Side-chain changes in a minibinder against a DUF1488 protein

The starting design was a 94-residue minibinder that laid two helices across the strands and helices of its target, a DUF1488 domain-containing protein from Aliarcobacter butzleri. All structures and binding effects described here were computed, and none was measured.

Target sequence: MLEIYLNLPSTIIGGYLVVYGHTTINSNDIKVSCQISQEFLEDISGGRTDYFQIFKDNCFSIEILAENKLSTNRDVDRSGELIKIKILAIDKNEFDSLC

Starting design: MSKKEIKRKRLREEAKKLLSKFRKIVLEAMNKKAEAKKIYKKEGTEESRKIFLERRDEFQRLAKQNQAIVDLIFKNTIESHKEAIKLAKKLLSQ

Co-folded model of the target and the binder:
């Protein structure tokens, strides 16, 4: 079973809220980074810009979206030490369907 | 690896197993909310709105409890893992 758990401490880099966490693949914990565009966070919150709080308010739903992207290999970069998952403004409709 | 480190990792794995079980309950609540939202968007009645809001509130309550367990696991101490296990067992027994 593939599950993503995101750690609440975060940082903003180049228009993204970057949140770190773990997933379990083949009984091993693998480090992930979830790179969440500020535009996505603004769009799901009706224009709010308190990005960390928007993430915190929606953490479980964002974890599920990230899992869906990882399991279908969309906007996923596995080339480095961490698995990097991007969540972009175009993902809003998928996010709204989950919620 | 020290005896304390072995115990901490063992408790973390137990907390994660229990969280995985509780997470299925949270996901079910999220799916129930999503379905109630579809019905409300289609029908627009006060009854369908009340059902959607009840499911939304239940999902939000469960998601908050899920986050509490996750935060304890990321705190990553013997004591925080024991607390995560206690909370998860309580929630699973409801």
């Amino acid at each position: 079973m593939l599950e993503i758990y995101l750690n609440l401490p975060s940082t903003i880099i180049g228009g993204y809220l970057v949140v770190y966490g773990h997933t379990t693949i083949n009984s091993n914990d693998i480090k992930v980074s979830c790179q969440i565009s500020q535009e996505f966070l603004e769009d799901i919150s009706g224009g709010r810009t308190d990005y960390f709080q928007i993430f915190k308010d929606n953490c479980f739903s964002i974890e599920i979206l990230a899992e869906n992207k990882l399991s279908t290999n969309r906007d996923v970069d596995r080339s480095g030490e961490l698995i990097k998952i991007k969540i972009l403004a175009i993902d809003k409709n998928e996010f709204d369907s989950l919620c | 690896m020290s005896k304390k480190e072995i115990k901490r990792k063992r408790l973390r794995e137990e907390a994660k197993k229990l969280l995985s079980k509780f997470r299925k309950i949270v996901l079910e609540a999220m799916n129930k909310k999503a379905e109630a939202k579809k019905i409300y968007k289609k029908e627009g009645t006060e009854e369908s709105r009340k059902i959607f809001l009840e499911r939304r509130d239940e999902f939000q309550r469960l998601a908050k409890q899920n986050q509490a367990i996750v935060d304890l696991i990321f705190k990553n101490t013997i004591e925080s893992h024991k607390e995560a296990i206690k909370l998860a067992k309580k929630l699973l027994s409801q």

Along the binder's first helix, Arg12 and Lys16 paired with target Asp29, Leu19 rested on target Tyr5, and Arg23 reached target Glu67. Farther along, Val26, Leu27 and Met30 covered a hydrophobic patch formed by the target's Phe60, Ile64 and Leu98. The second helix brought Phe59 and Asn66 to the same Phe60, and set Val70 and Phe74 against the target strand carrying Tyr5. Each variant was made from the best design so far, called the parent, and compared with it.

The first variant was E13K/R23W/L27V. Binder Glu13 had sat near the like-charged target Asp29, and Leu27 against target Ile64. Arg23 had touched the target's Glu3, Tyr5 and Phe60, hydrogen-bonded to its Ile4 backbone and formed a salt bridge with its Glu67. The variant scored far below the parent and could not be placed reliably on the target. Trading a flexible, charged arginine for a bulky neutral ring is a plausible cause, though the three changes cannot be separated.

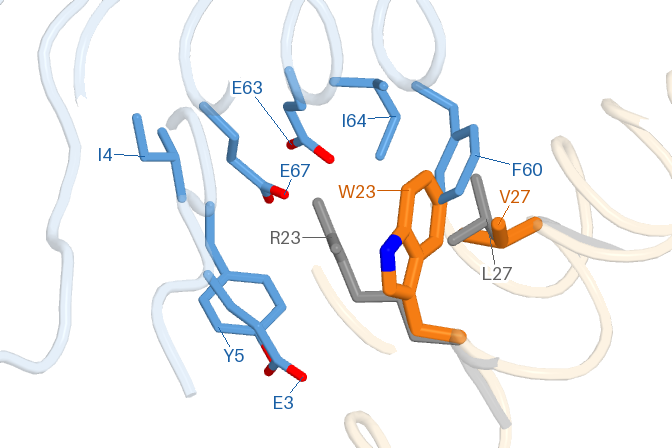
R23W and L27V laid onto the parent's pose near target Glu3, Phe60, Ile64 and Glu67, with old side chains in gray, new ones in orange and target residues in blue. The close-ups each come from a single predicted structure, whose polar contacts are dashed; the text counts only contacts that most of the models share.

In V26L/L27Y/A34G, the original valine had touched target Phe60 and the leucine target Ile64, while the alanine had grazed the target's C-terminal residues. The modelled interaction became much weaker. Leu26 and Tyr27 both reached Phe60, and Tyr27 still met Ile64, but binder Met30 lost Ile64 and binder Asn66 lost Phe60. The larger side chains may have crowded their neighbors, and glycine may have loosened the helix.

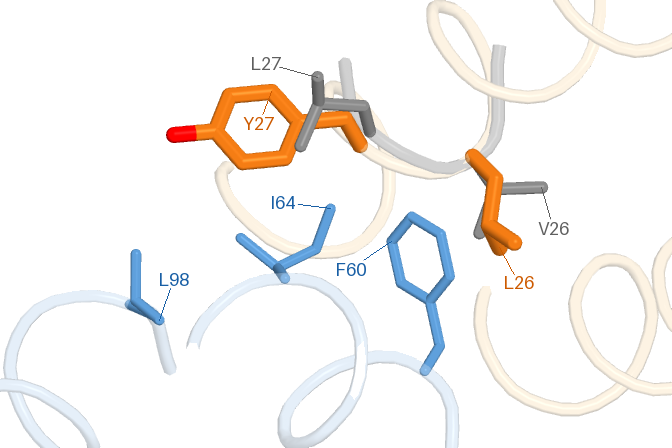
V26L and L27Y beside target Phe60, Ile64 and Leu98.

A34Y changed only that alanine, which lay at the fringe of target Ser97, Leu98 and Cys99. The result was a poorer predicted binder. The tyrosine did settle against Ser97 and Cys99, so the contacts do not explain the decline. Touching more of the target is not always a gain.

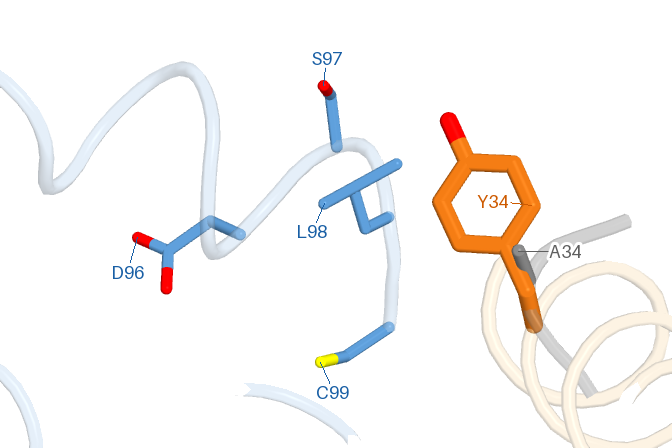
A34Y beside target Asp96, Ser97, Leu98 and Cys99.

K37P replaced a first-helix lysine that had only brushed target Asp96 and Cys99. It was computed to be strongly unfavorable. Proline made no lasting contact, but so little contact was at stake that the likelier cause lies within the binder. Proline lacks the backbone NH needed for helical hydrogen bonding and tends to kink a helix.

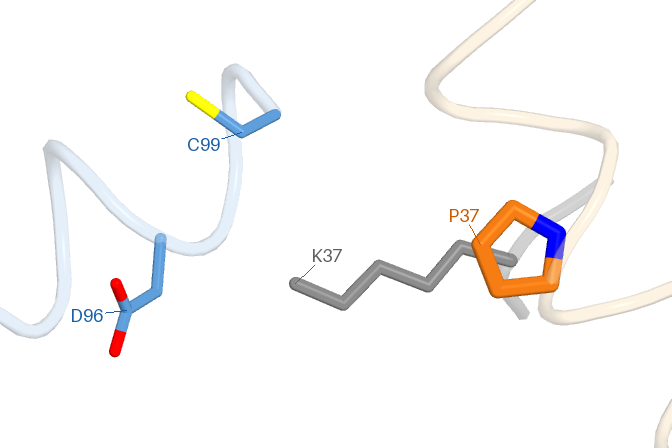
K37P near target Asp96 and Cys99.

R12S/K16Y/K24F changed both residues that formed salt bridges with target Asp29, plus a lysine with no regular partner on the target. This variant scored below the parent. None of the new side chains held a contact, the binder shifted, and its Asn66 and Phe74 lost target Phe60 and Leu6, respectively. The links to Asp29 may help keep the binder in register.

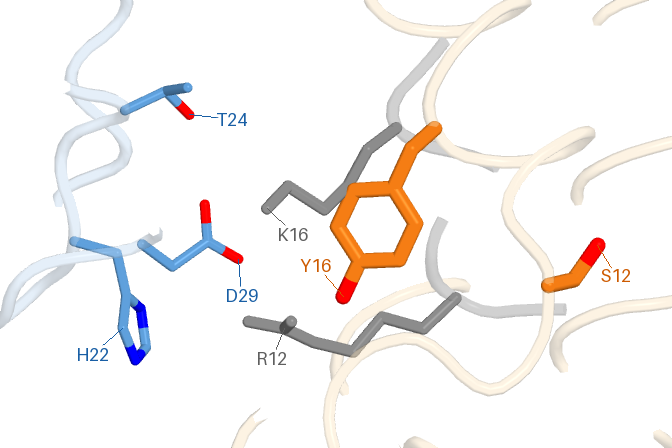
R12S and K16Y near target His22, Thr24 and Asp29.

R12M/F59M/F74A involved both helices. Arg12 had paired with target Asp29, Phe59 had leaned on target Phe60, and Phe74 had spread across the target's Tyr5, Leu6, Asn7, Gly21 and His22. The combination was expected to hurt binding greatly. Met59 kept Phe60, but Met12 gave up Asp29 and Ala74 scarcely reached Asn7. Removing the broad ring at position 74 probably mattered, although this variant did not isolate it.

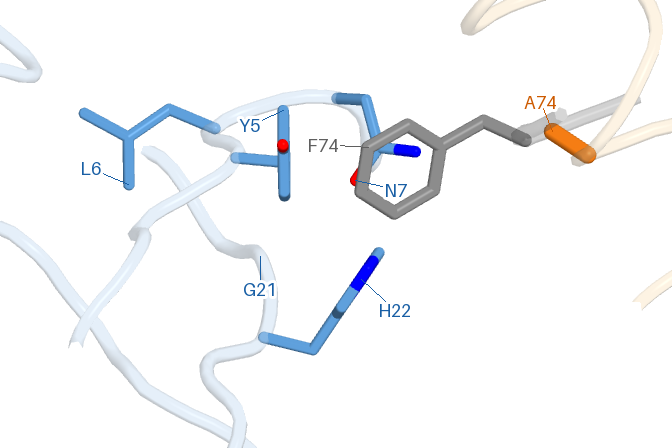
F74A opposite target Tyr5, Leu6, Asn7, Gly21 and His22.

F74L, made alone, exchanged the same ring on the target's strands for a branched hydrophobic side chain. It scored far below the parent. Leu74 made only glancing contact with target Tyr5, and binder Arg23 lost its hydrogen bond to the target backbone. Hydrophobicity was apparently not enough here: the site seems to need the reach and flat face of an aromatic ring.

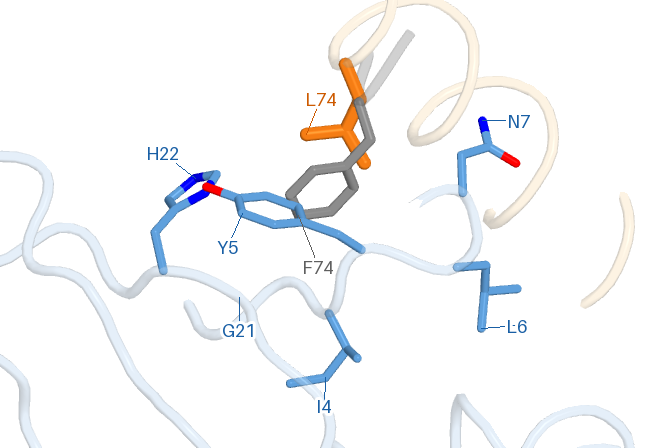
F74L with target Tyr5, Leu6, Asn7, Gly21 and His22.

Next came R12Y/K38R/N66R. Arg12 had bridged to target Asp29, Lys38 had no consistent contact, and Asn66 had rested on target Phe60. The modelled interaction got stronger, and this variant became the parent, carrying all three changes forward. Tyr12 lay against Asp29 and hydrogen-bonded to both it and target His22, which binder Lys16 now bonded to as well. Arg66 kept Phe60 and added a salt bridge to target Glu63, while Arg38 only skimmed target Ser97. Binder Arg23 gave up its contacts with target Ile4 and Tyr5. Arginine plausibly suits position 66 because its long stem can lie along a ring while its tip reaches an acid, but the credit cannot be divided among the changes.

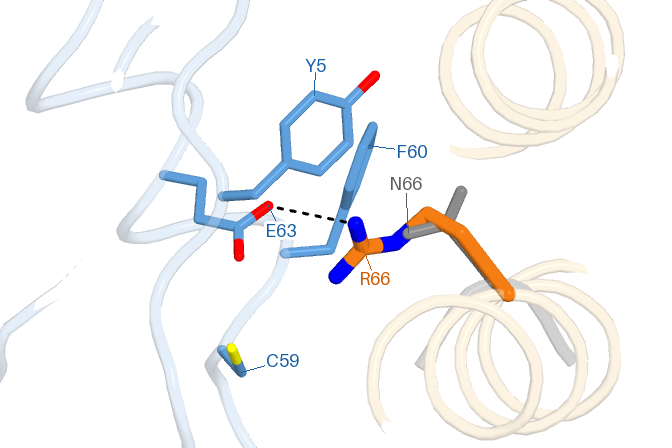
N66R among target Tyr5, Cys59, Phe60 and Glu63.

E13R/R66N/F74L altered a glutamate at the edge of target Ser27, the new arginine on target Phe60 and Glu63, and the ring lying across the target's strands. It was a much poorer predicted binder than its parent. Arg13 found no stable partner, Asn66 hardly met Phe60, Leu74 rested only on target Asn7, and binder Tyr12 lost its bond to target His22. Given its earlier effect alone, F74L could account for much of this.

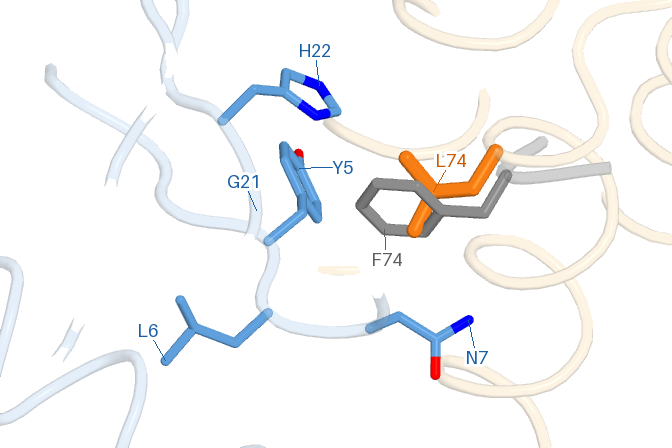
F74L facing target Tyr5, Asn7, Gly21 and His22.

Q67R changed a second-helix glutamine that had lain against target Leu8. The variant scored above the parent and took its place. Arg67 retained Leu8, hydrogen-bonded to the backbone of target Leu6 and joined binder Arg66 in pairing with target Glu63. Because the change came alone, the gain belongs to it, probably because the longer, charged side chain added polar contacts without sacrificing the existing packing.

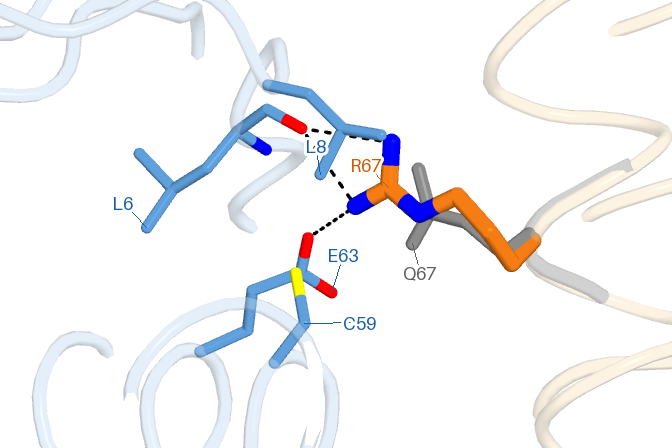
Q67R with target Leu6, Leu8, Cys59 and Glu63.

R23Q/F59M/D71A was built on this new parent, where Arg23 touched target Glu3 and Phe60 and paired with target Glu67. Phe59 also met Phe60, and Asp71 just reached target Leu8. The changes were computed to be highly unfavorable, and no dependable binding arrangement emerged. Glutamine is polar but cannot supply a positive charge between two target glutamates, which makes R23Q a reasonable, unproven suspect.

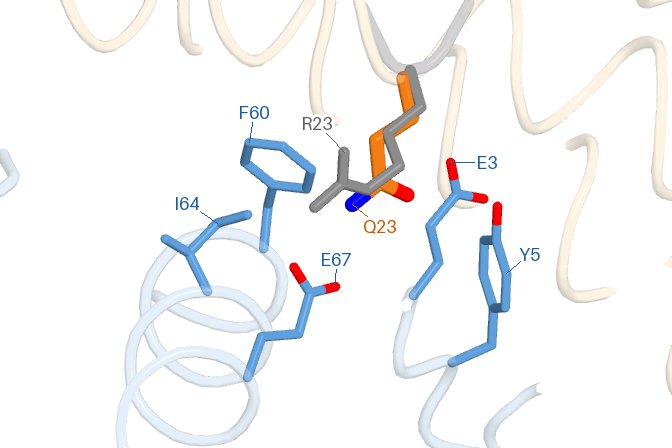
R23Q laid onto the parent's pose near target Glu3, Phe60 and Glu67.

L19F put a ring in place of the leucine resting on target Tyr5. The modelled interaction weakened sharply. Rather than stacking on Tyr5, Phe19 merely grazed target Glu3. Binder Lys16 also lost Tyr5, and binder Lys37 lost the hydrogen bonds it made in this parent to the backbone of target Asp96 and Cys99. There may be too little room for the ring, so that accommodating it disturbs the seating of the whole helix.

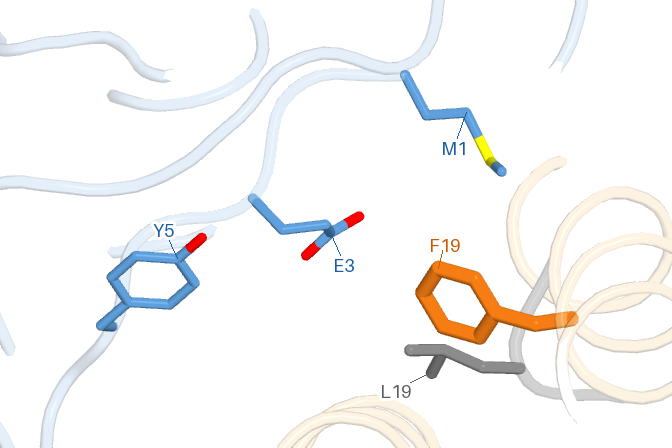
L19F near target Met1, Glu3 and Tyr5.

In S20K/M30W/R66N, the serine had hydrogen-bonded to target Glu3, the methionine had nestled among target Phe60, Ser61, Ile64, Leu98 and Cys99, and the arginine had engaged target Tyr5, Phe60 and Glu63. Together the changes scored far below the parent. Lys20 touched Glu3 without a hydrogen bond, Trp30 gained a bond to Ser61 but lost Cys99, and Asn66 kept only Phe60. The lost polar links, the stiff bulk of tryptophan, or both could be responsible.

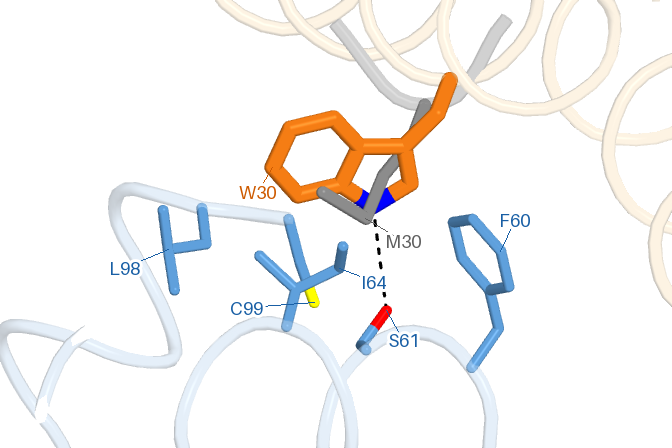
M30W among target Phe60, Ser61, Ile64, Leu98 and Cys99.

R23L/L27N/F74K replaced the arginine paired with target Glu67, the leucine on target Phe60 and Ile64, and the phenylalanine on the target's strands. This was a far poorer predicted binder, with no trustworthy placement from which to read contacts. It removed a charge beside acidic residues and put polar groups where nonpolar ones had packed, and either mismatch could have contributed.

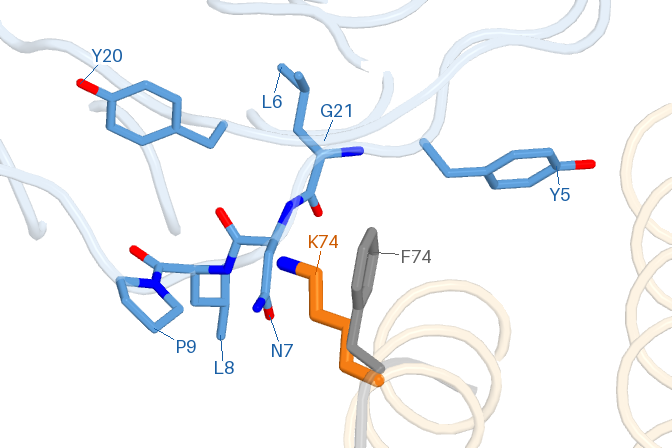
F74K laid onto the parent's pose near target Tyr5, Leu6, Asn7 and Gly21.

F59Y added a hydroxyl to the binder ring that leaned on target Phe60. It scored about level with the parent and was not kept. Tyr59 preserved the contact, although binder Lys37 lost its bond to the backbone of target Asp96. The ring seems to do the same job with or without the hydroxyl.

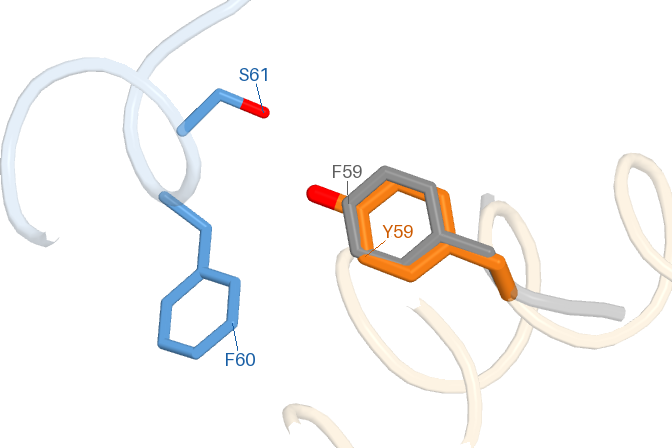
F59Y beside target Phe60 and Ser61.

Y12K/L19N/R23I changed the tyrosine bonded to target His22 and Asp29, the leucine on target Tyr5 and the arginine bridging to target Glu67. The set was expected to hurt binding severely. Lys12 only brushed Tyr5 and Asp29, Asn19 held no contact, and Ile23 lay against target Met1, Leu2 and Phe60. Binder Ser20 and Lys37 lost their hydrogen bonds to the target too. The new nonpolar contacts apparently could not make up for polar links lost along the helix.

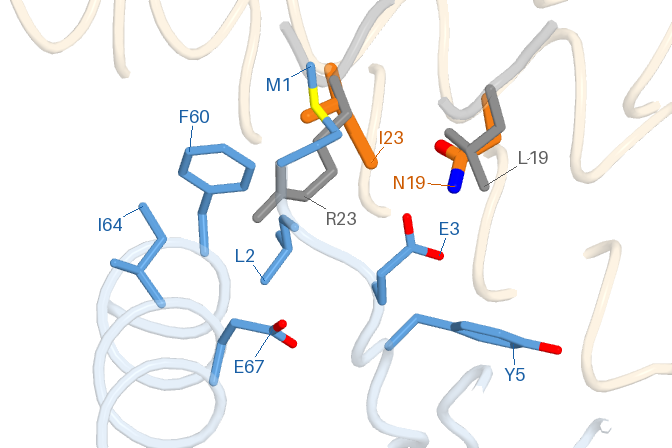
R23I and L19N near target Met1, Leu2, Tyr5, Phe60 and Glu67.

L19A trimmed the leucine on target Tyr5 to a methyl group. The modelled interaction was essentially unchanged, and the parent was retained. Ala19 hardly reached Tyr5, which suggests that the leucine's contact had contributed little. Read alongside L19F, this points to a position that tolerates a smaller side chain much more readily than a larger one.

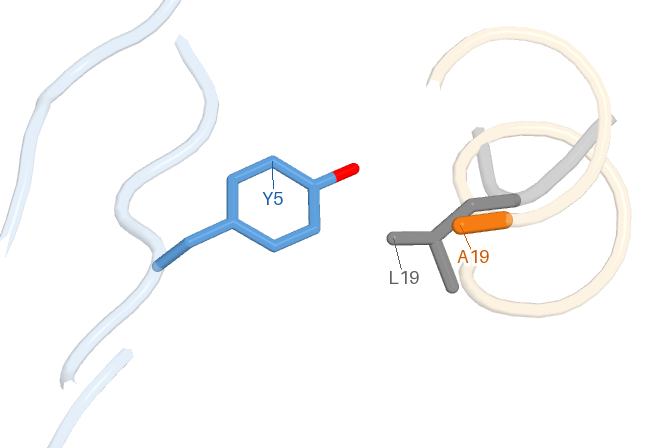
L19A beside target Tyr5.

The best design overall carried R12Y/K38R/N66R/Q67R. It scored far above the starting design, and its interface was predicted with confidence.

Final design: MSKKEIKRKRLYEEAKKLLSKFRKIVLEAMNKKAEAKRIYKKEGTEESRKIFLERRDEFQRLAKQRRAIVDLIFKNTIESHKEAIKLAKKLLSQ

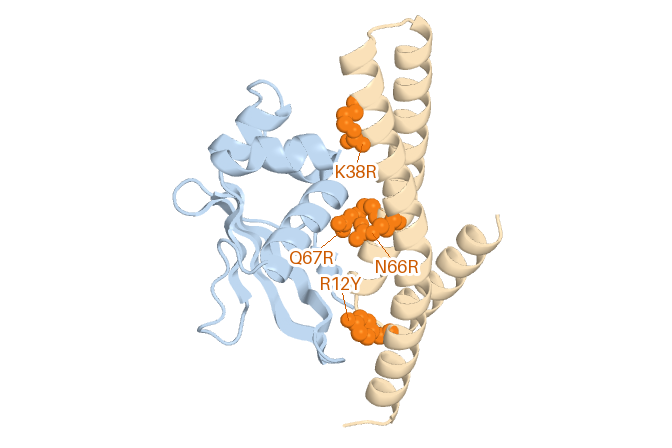
The final complex, with the target in pale blue, the binder in pale orange and the side chains changed by R12Y/K38R/N66R/Q67R as orange spheres.

Against this target, the predictions favor a binder that covers the target's Tyr5 and Phe60 and places positive charges by the surrounding acids. The clearest evidence supports phenylalanine at binder position 74, lying across the target's strands, and arginine at 67, reaching target Glu63 and the Leu6 backbone. Arginine at 66, also facing Glu63, and tyrosine at 12, working with binder Lys16 at target His22 and Asp29, were favored as part of a group. Binder Arg23, paired with target Glu67, looks worth keeping: every variant that replaced it scored far lower, though each also carried other changes.

Over the target's Phe60 and Ile64 patch, the predictions favor retaining the binder's moderately sized, nonpolar Val26, Leu27 and Met30, although these too were only changed in combination. Position 59 accepts phenylalanine or tyrosine, and position 19 leucine or alanine. The computed results argue against bulky rings at 19 and 34, proline within the first helix, a nonaromatic side chain at 74, and giving up the polar links to target Asp29, Glu63 and Glu67.